Designing a minibinder against an HxlR-type helix-turn-helix protein

The target is an HTH hxlR-type domain-containing protein, a member of a family of winged helix-turn-helix DNA-binding proteins. The site spans a helical surface and the neighbouring strands and loops, where charged side chains lie among nonpolar ones.

Target sequence: MTDEKEISGTCPVDRGLTRVGDRWSMLILRDVERGLTRYEQLRTSLGIAPNILSRRLAALAEAGLVEKRRYSQRPPRDEYLLTDAGRDFLPILMAIGAWGRKYNGAGALSRHLDIETGEVVRPVVVDANNGAPIGTRPLRLEYPD

The binder has 64 residues and three helices, and its starting sequence is: MTEDEVDKEINELAMKVLAELSEENREQFLQELPEKVFELVHSDLEEYKDKMFKFILDFWEEHR

Backbone model:
Amino acid sequence: MTDEKEISGTCPVDRGLTRVGDRWSMLILRDVERGLTRYEQLRTSLGIAPNILSRRLAALAEAGLVEKRRYSQRPPRDEYLLTDAGRDFLPILMAIGAWGRKYNGAGALSRHLDIETGEVVRPVVVDANNGAPIGTRPLRLEYPD
Amino acid sequence: MTEDEVDKEINELAMKVLAELSEENREQFLQELPEKVFELVHSDLEEYKDKMFKFILDFWEEHR
Repeated sequence: MTDEKEISGTCPVDRGLTRVGDRWSMLILRDVERGLTRYEQLRTSLGIAPNILSRRLAALAEAGLVEKRRYSQRPPRDEYLLTDAGRDFLPILMAIGAWGRKYNGAGALSRHLDIETGEVVRPVVVDANNGAPIGTRPLRLEYPD
Repeated sequence: MTEDEVDKEINELAMKVLAELSEENREQFLQELPEKVFELVHSDLEEYKDKMFKFILDFWEEHR
């Protein structure tokens, strides 16, 4: 029991993981972005048990990454849509996919294409100050206080 | 009981009920299940388990 004040207080990665820190949450966000916005579509696509899907959708809604919207009253039917915060996670998912392709990429894998150019997207995380890919310039971590 | 253990027990019950429902009742169950989970999102784990079991068993009794 060493340092409880470090749990999610000052680590931005830990704060992000509070909202999307499991496999199902990330794959749900991927599928909703692809247009699978209904419970049964998500359940079938992911092969996820009903209560687990329900819990993850509720957690994503509590985290502000999806919202539930009623699209039919009779019979009642809901869809799940990305919020702005949920949509902002999509570049992170694409970076995860690039990493997964590089180190676990055997077989046929999906990919994104730029609609205007037709080119396969190659996601890279950069420092917005200079455009340099993260990992190519020396960095140090600074803690608050 | 851990959250994973509770979720496992609830899922086992839900899958048994789903297997026995007609197509129409299965669609209704799959609409109402997430609604109930959303309703209970702030419940502690014991209350969540008890209310989810009650919901699932009541649904099955009413629609079998």

All structures and outcomes here are computed predictions, so real binding may differ. Each design is made from and compared with the baseline, the best design so far. Residues belong to the binder unless identified as the target's.

1. What does V41S do in the loop after helix 2? The predicted effect is negative, and the baseline stands. V41 rests against target E62, whereas serine finds no lasting contact, probably because it offers too little nonpolar surface to cover the glutamate's carbon chain.

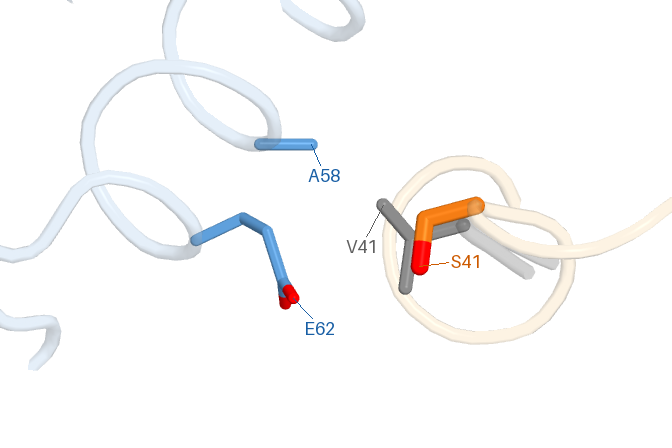
V41S beside target A58 and E62, with the old side chain gray, the new one orange and target residues blue. Only one of the repeated predictions is pictured each time, with dashes for its possible hydrogen bonds; a bond that most other predictions lack is treated as absent in the text.

2. How does L33H, in helix 2, fare? It comes out far behind in the prediction and is dropped. L33 lies against target P50, while the histidine design has no reliable placement on the target. A polar ring may be a poor partner for proline's hydrocarbon surface.

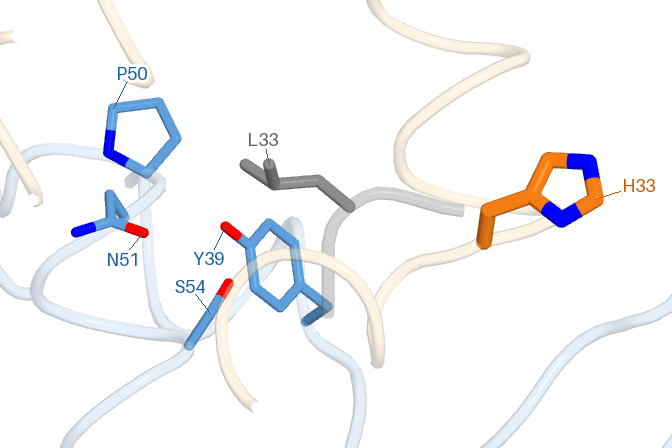
L33H overlaid on the earlier design's pose, with target Y39, P50, N51 and S54.

3. What follows from F38L, further along helix 2? The design is predicted to bind much more weakly, so F38 stays. Its ring touches target L57, A58, A61, K68 and Y80, bridging helix and strands. With leucine the binding arrangement becomes uncertain, suggesting that this patch needs size and shape as well as hydrophobicity.

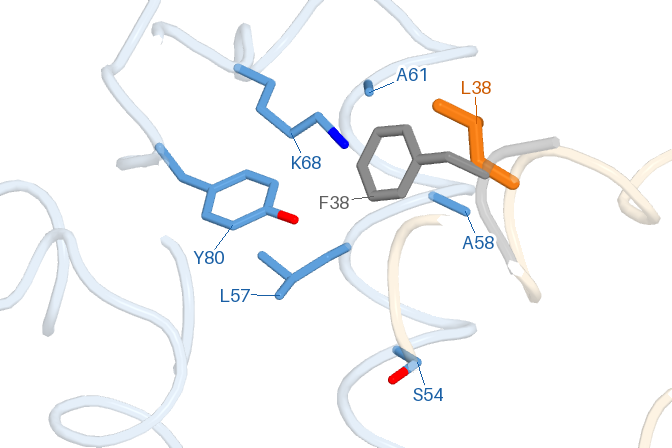
F38L among target L57, A58, A61, K68 and Y80.

4. What happens when L33F and E35R are combined in helix 2? The pair outperforms the baseline in silico, and both edits are carried forward. F33 keeps leucine's contact with target P50 and also reaches target N51 and S54. E35 pairs with target R70 but sits near the like-charged target D78; R35 reverses those relationships and hydrogen-bonds to the backbone of target P76. Nearby, Q31 shifts from target P76 to R77 and now bonds to the backbone of target D78. Broader packing, the new polar contacts or both could account for the gain.

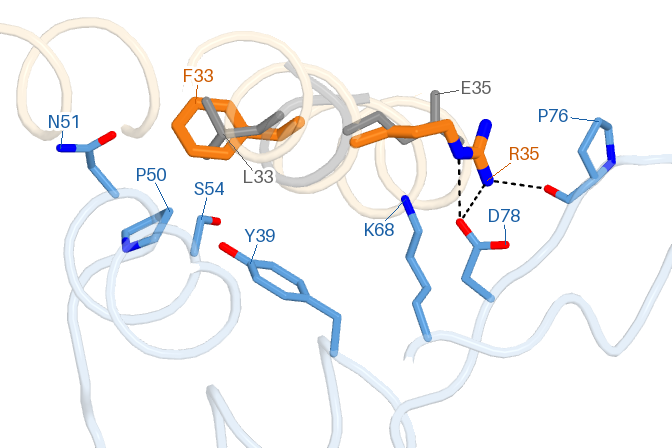
L33F and E35R with target P50, N51, S54, P76 and D78.

5. How does D7M in helix 1 do alongside F38T? This design underperforms in silico and is set aside. M7 merely leans on target R55, giving up aspartate's salt bridge there and its hydrogen bond to target N51. E3 loses target R55 too. T38 only grazes target A58 and K68. Either edit could be costly, despite a new hydrogen bond from H42 to target E62.

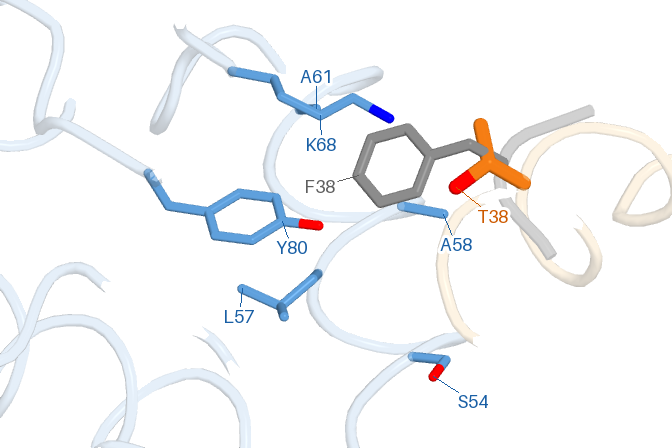
F38T among target L57, A58, A61, K68 and Y80.

6. What is the effect of L18E in helix 1? The design is predicted to bind more tightly and becomes the baseline. Leucine has no consistent partner on the target, but glutamate forms a salt bridge with target R43. R26 also pairs with target E40, although it comes close to the positive target R43. The added acid plausibly balances this cluster of charges.

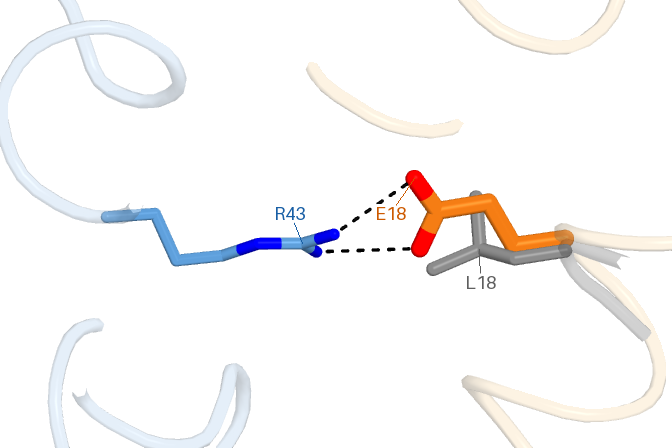
L18E beside target R43.

7. Does Y48F, in helix 3, make a difference? The predicted effect is strongly negative, and tyrosine is retained. Both rings lie against target N51 and R55, but phenylalanine lacks the hydroxyl that hydrogen-bonds to that asparagine. Losing it is the likely cost, even though V41 gains contact with target A58.

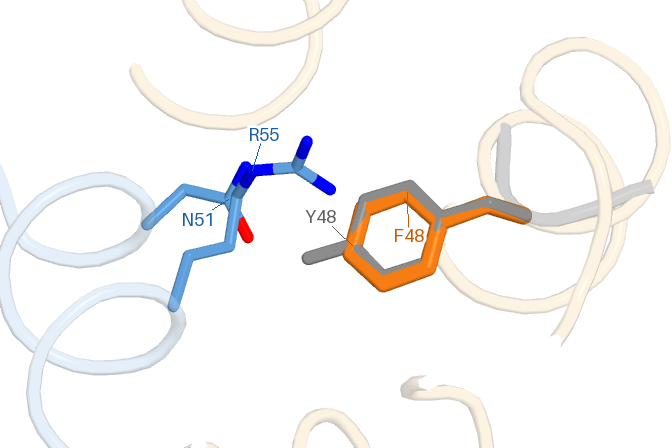
Y48F beside target N51 and R55.

8. What do Q31E and R35E do together in helix 2? They come out far behind in the prediction, and neither is kept. E31 preserves glutamine's contacts, while E35 loses arginine's salt bridge to target D78 and its hold on target P76. Both new acids sit near that target aspartate, so repulsion probably contributes.

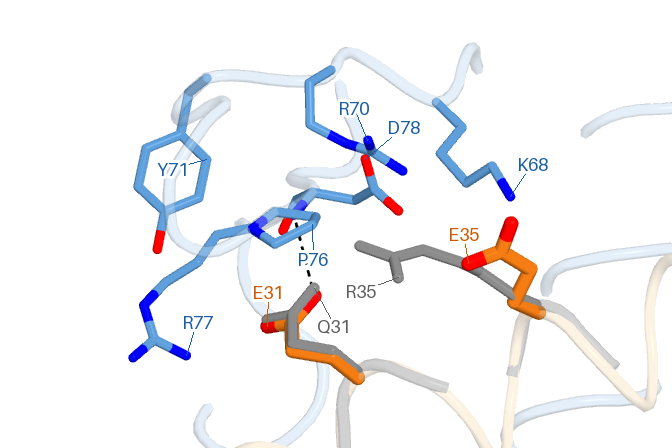
Q31E and R35E with target R70, P76, R77 and D78.

9. How about R35V with F38E? The design underperforms badly in silico, leaving the baseline unchanged. No dependable complex emerges. Valine cannot reproduce the salt bridge to target D78, and glutamate brings charge to the largely nonpolar patch around target A58, so either edit might be responsible.

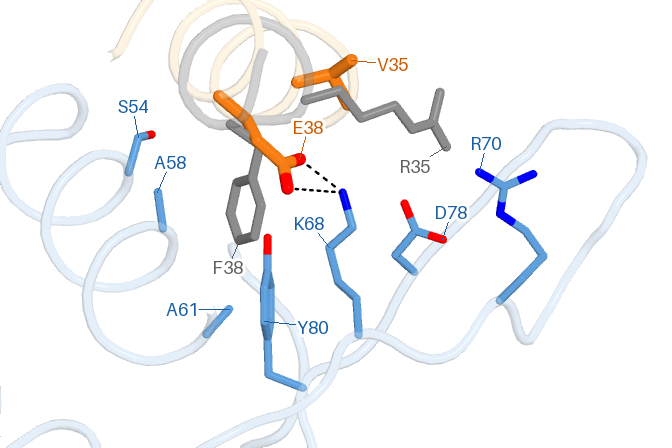
R35V and F38E with target A58, A61, K68, R70, D78 and Y80.

10. What results from Q31D plus the loop edit H42N? Much weaker binding is predicted, and both are discarded. In the baseline, Q31 touches target R77 and bonds to the backbone of target D78, while H42 only brushes target E62. The new design cannot be placed reliably. Aspartate may be too short for the backbone bond, though its effect is not isolated.

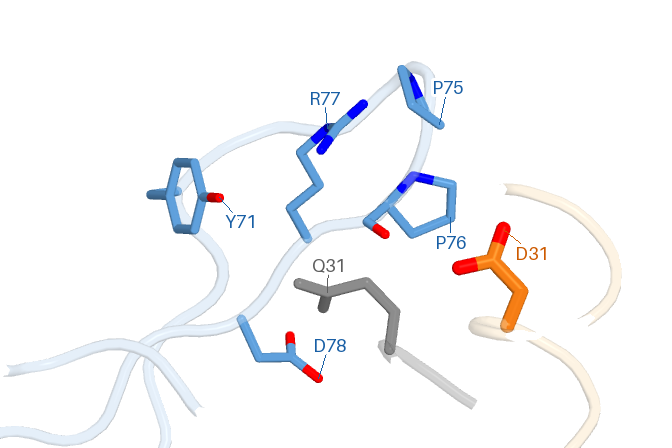
Q31D overlaid on the earlier design's pose, with target P76, R77 and D78.

11. Where do D7Y and the helix 2 edit L30V leave the design? It falls far behind in the prediction and is not retained. Its position on the target is unresolved. Tyrosine removes the charge that pairs with target R55, and valine may not reach target Y39 and E40 as leucine does.

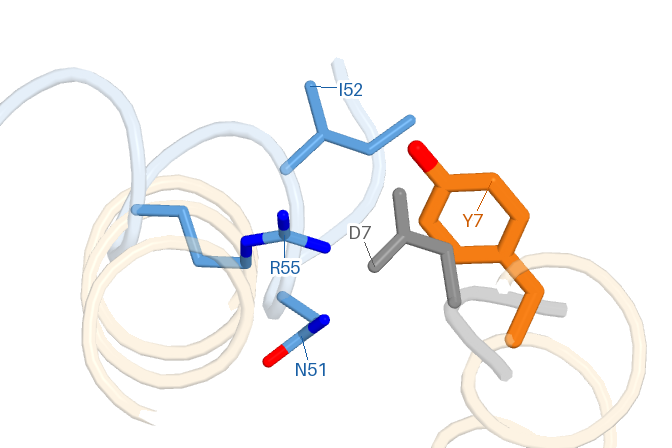
D7Y overlaid on the earlier design's pose, with target N51, I52 and R55.

12. What if E3W, early in helix 1, accompanies Y48N? The predicted effect is negative, so the baseline holds. W3 still lies against target R55 but cannot form the salt bridge, and N48 loses tyrosine's contacts with target N51 and R55. D7 and V41 gain contact with target I52 and E62, respectively. The contacts do not clearly explain why the setback is milder than with Y48F.

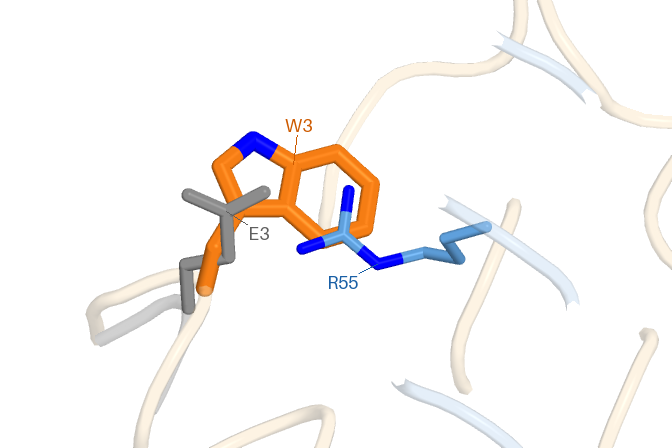
E3W beside target R55.

13. How does R35I with F38Y compare? It is predicted to bind far more weakly and is dropped. I35 touches target P76 without arginine's polar bonds. Y38 keeps target A58 and K68 but loses target L57, A61 and Y80, perhaps because its hydroxyl displaces the ring. The salt bridge from R26 to target E40 also disappears, and neither edit can be singled out.

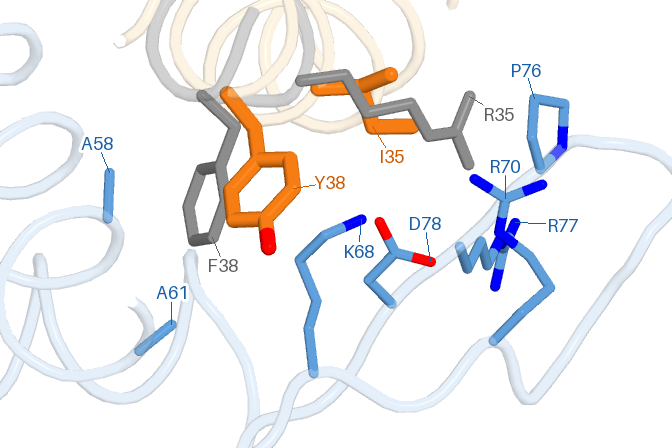
R35I and F38Y with target A58, A61, K68, P76 and D78.

14. What does Q31F do by itself? It greatly underperforms in silico, so glutamine remains. The binder has no convincing docked position. Phenylalanine cannot make glutamine's hydrogen bond to the backbone of target D78, and its bulk may fit poorly beside target R77.

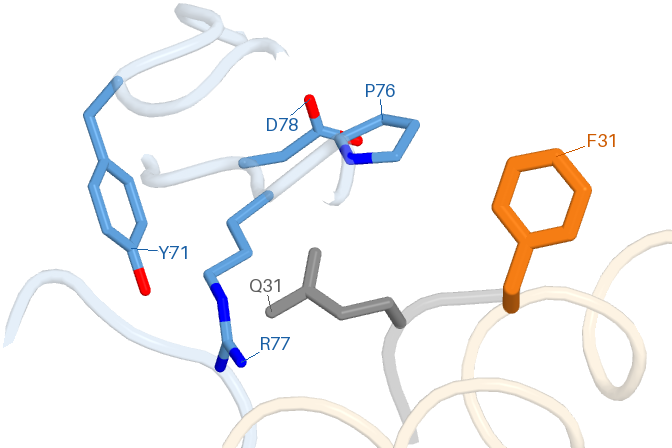
Q31F overlaid on the earlier design's pose, with target Y71, P76, R77 and D78.

15. What comes of pairing Q31D with R35F? The predicted effect is large and negative, and the baseline stays. D31 forms a salt bridge with target R77, and F35 spreads across target R70, P76, R77 and D78. However, the backbone hydrogen bonds from both positions vanish, as do the salt bridges to target D78 and E40. The new contacts apparently cannot replace them.

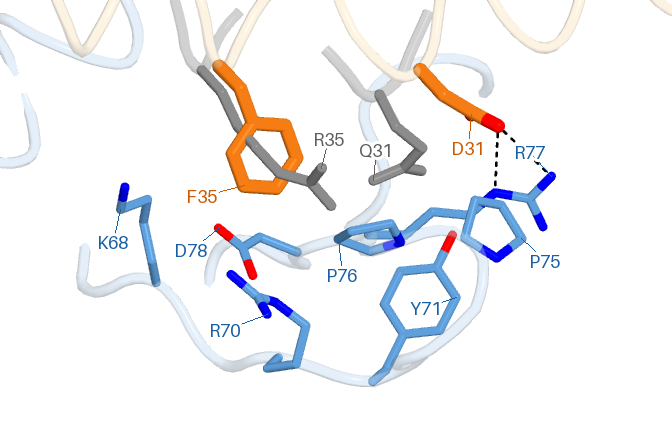
Q31D and R35F with target R70, P76, R77 and D78.

16. How does N11D, in helix 1, turn out? It comes out ahead in the prediction and joins the baseline. N11 touches target A49, P50 and N51 and bonds to the backbone of the last. D11 gives up the proline contact but bonds to the backbones of both target N51 and I52, while Y48 stops packing against target N51. These backbone groups begin a target helix, where exposed NH groups suit a negative charge. That charge may be the key, since N11 makes both bonds in the starting design.

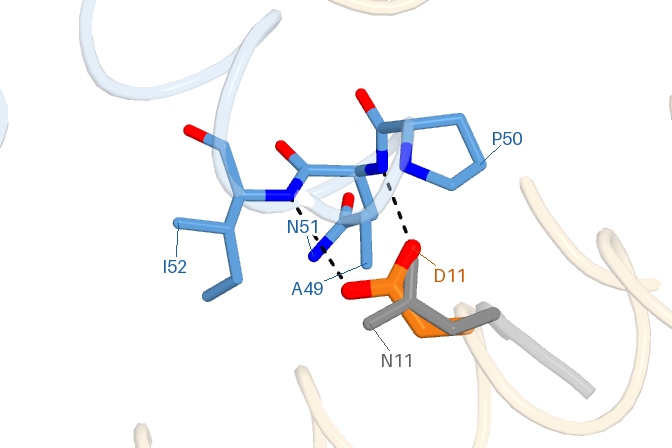
N11D beside target A49, P50, N51 and I52.

17. What happens with D7E and F33W? Predicted binding is much weaker, and neither edit is adopted. The complex is too uncertain to show new contacts. Both edits enlarge side chains that meet target N51, so crowding is possible, but their effects cannot be separated.

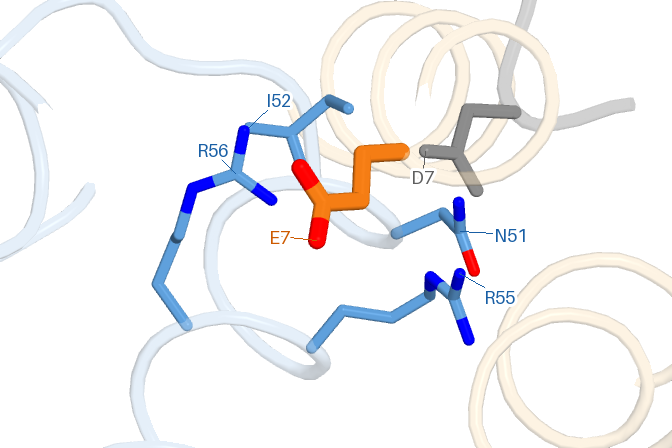
D7E overlaid on the earlier design's pose, with target N51, I52, R55 and R56.

18. What is the result of P34V, within helix 2? The design comes out far behind in the prediction, and proline is kept. P34 sits against target Y39, whereas the valine design has no well-defined binding position. Proline may both complement the aromatic ring and bend helix 2 to fit the site.

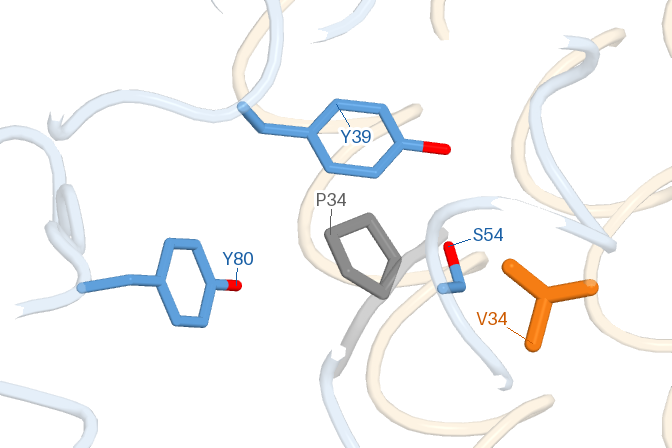
P34V overlaid on the earlier design's pose, with target Y39, S54 and Y80.

The best overall is design 16, which carries N11D, L18E, L33F and E35R. It comes out far ahead of the start in the prediction, with a confidently modelled interface.

Final sequence: MTEDEVDKEIDELAMKVEAELSEENREQFLQEFPRKVFELVHSDLEEYKDKMFKFILDFWEEHR

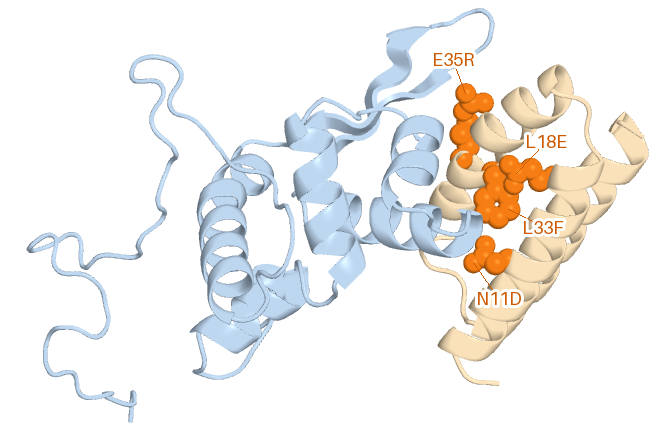
The whole final complex, with the target pale blue, the binder pale orange and side chains that differ from the start as orange spheres.

The predictions favor a binder that surrounds the target helix beginning at P50. Acids at positions 3 and 7 pair with target R55, D11 meets the backbone at the start of that helix, and Y48 offers its hydroxyl to target N51. F33 covers target P50, P34 meets target Y39, and F38 fills the patch between target A58 and Y80. Around this core, the favored choices are an acid at 18 for target R43, and Q31 and R35 for polar bonds to target D78 and the nearby backbone.

On single edits, the predictions argue against histidine at 33, leucine at 38, valine at 34, phenylalanine at 31 or 48 and, less strongly, serine at 41. Paired edits suggest, with less certainty, avoiding acids near target D78, other replacements for F38, and changes to the acids facing target R55.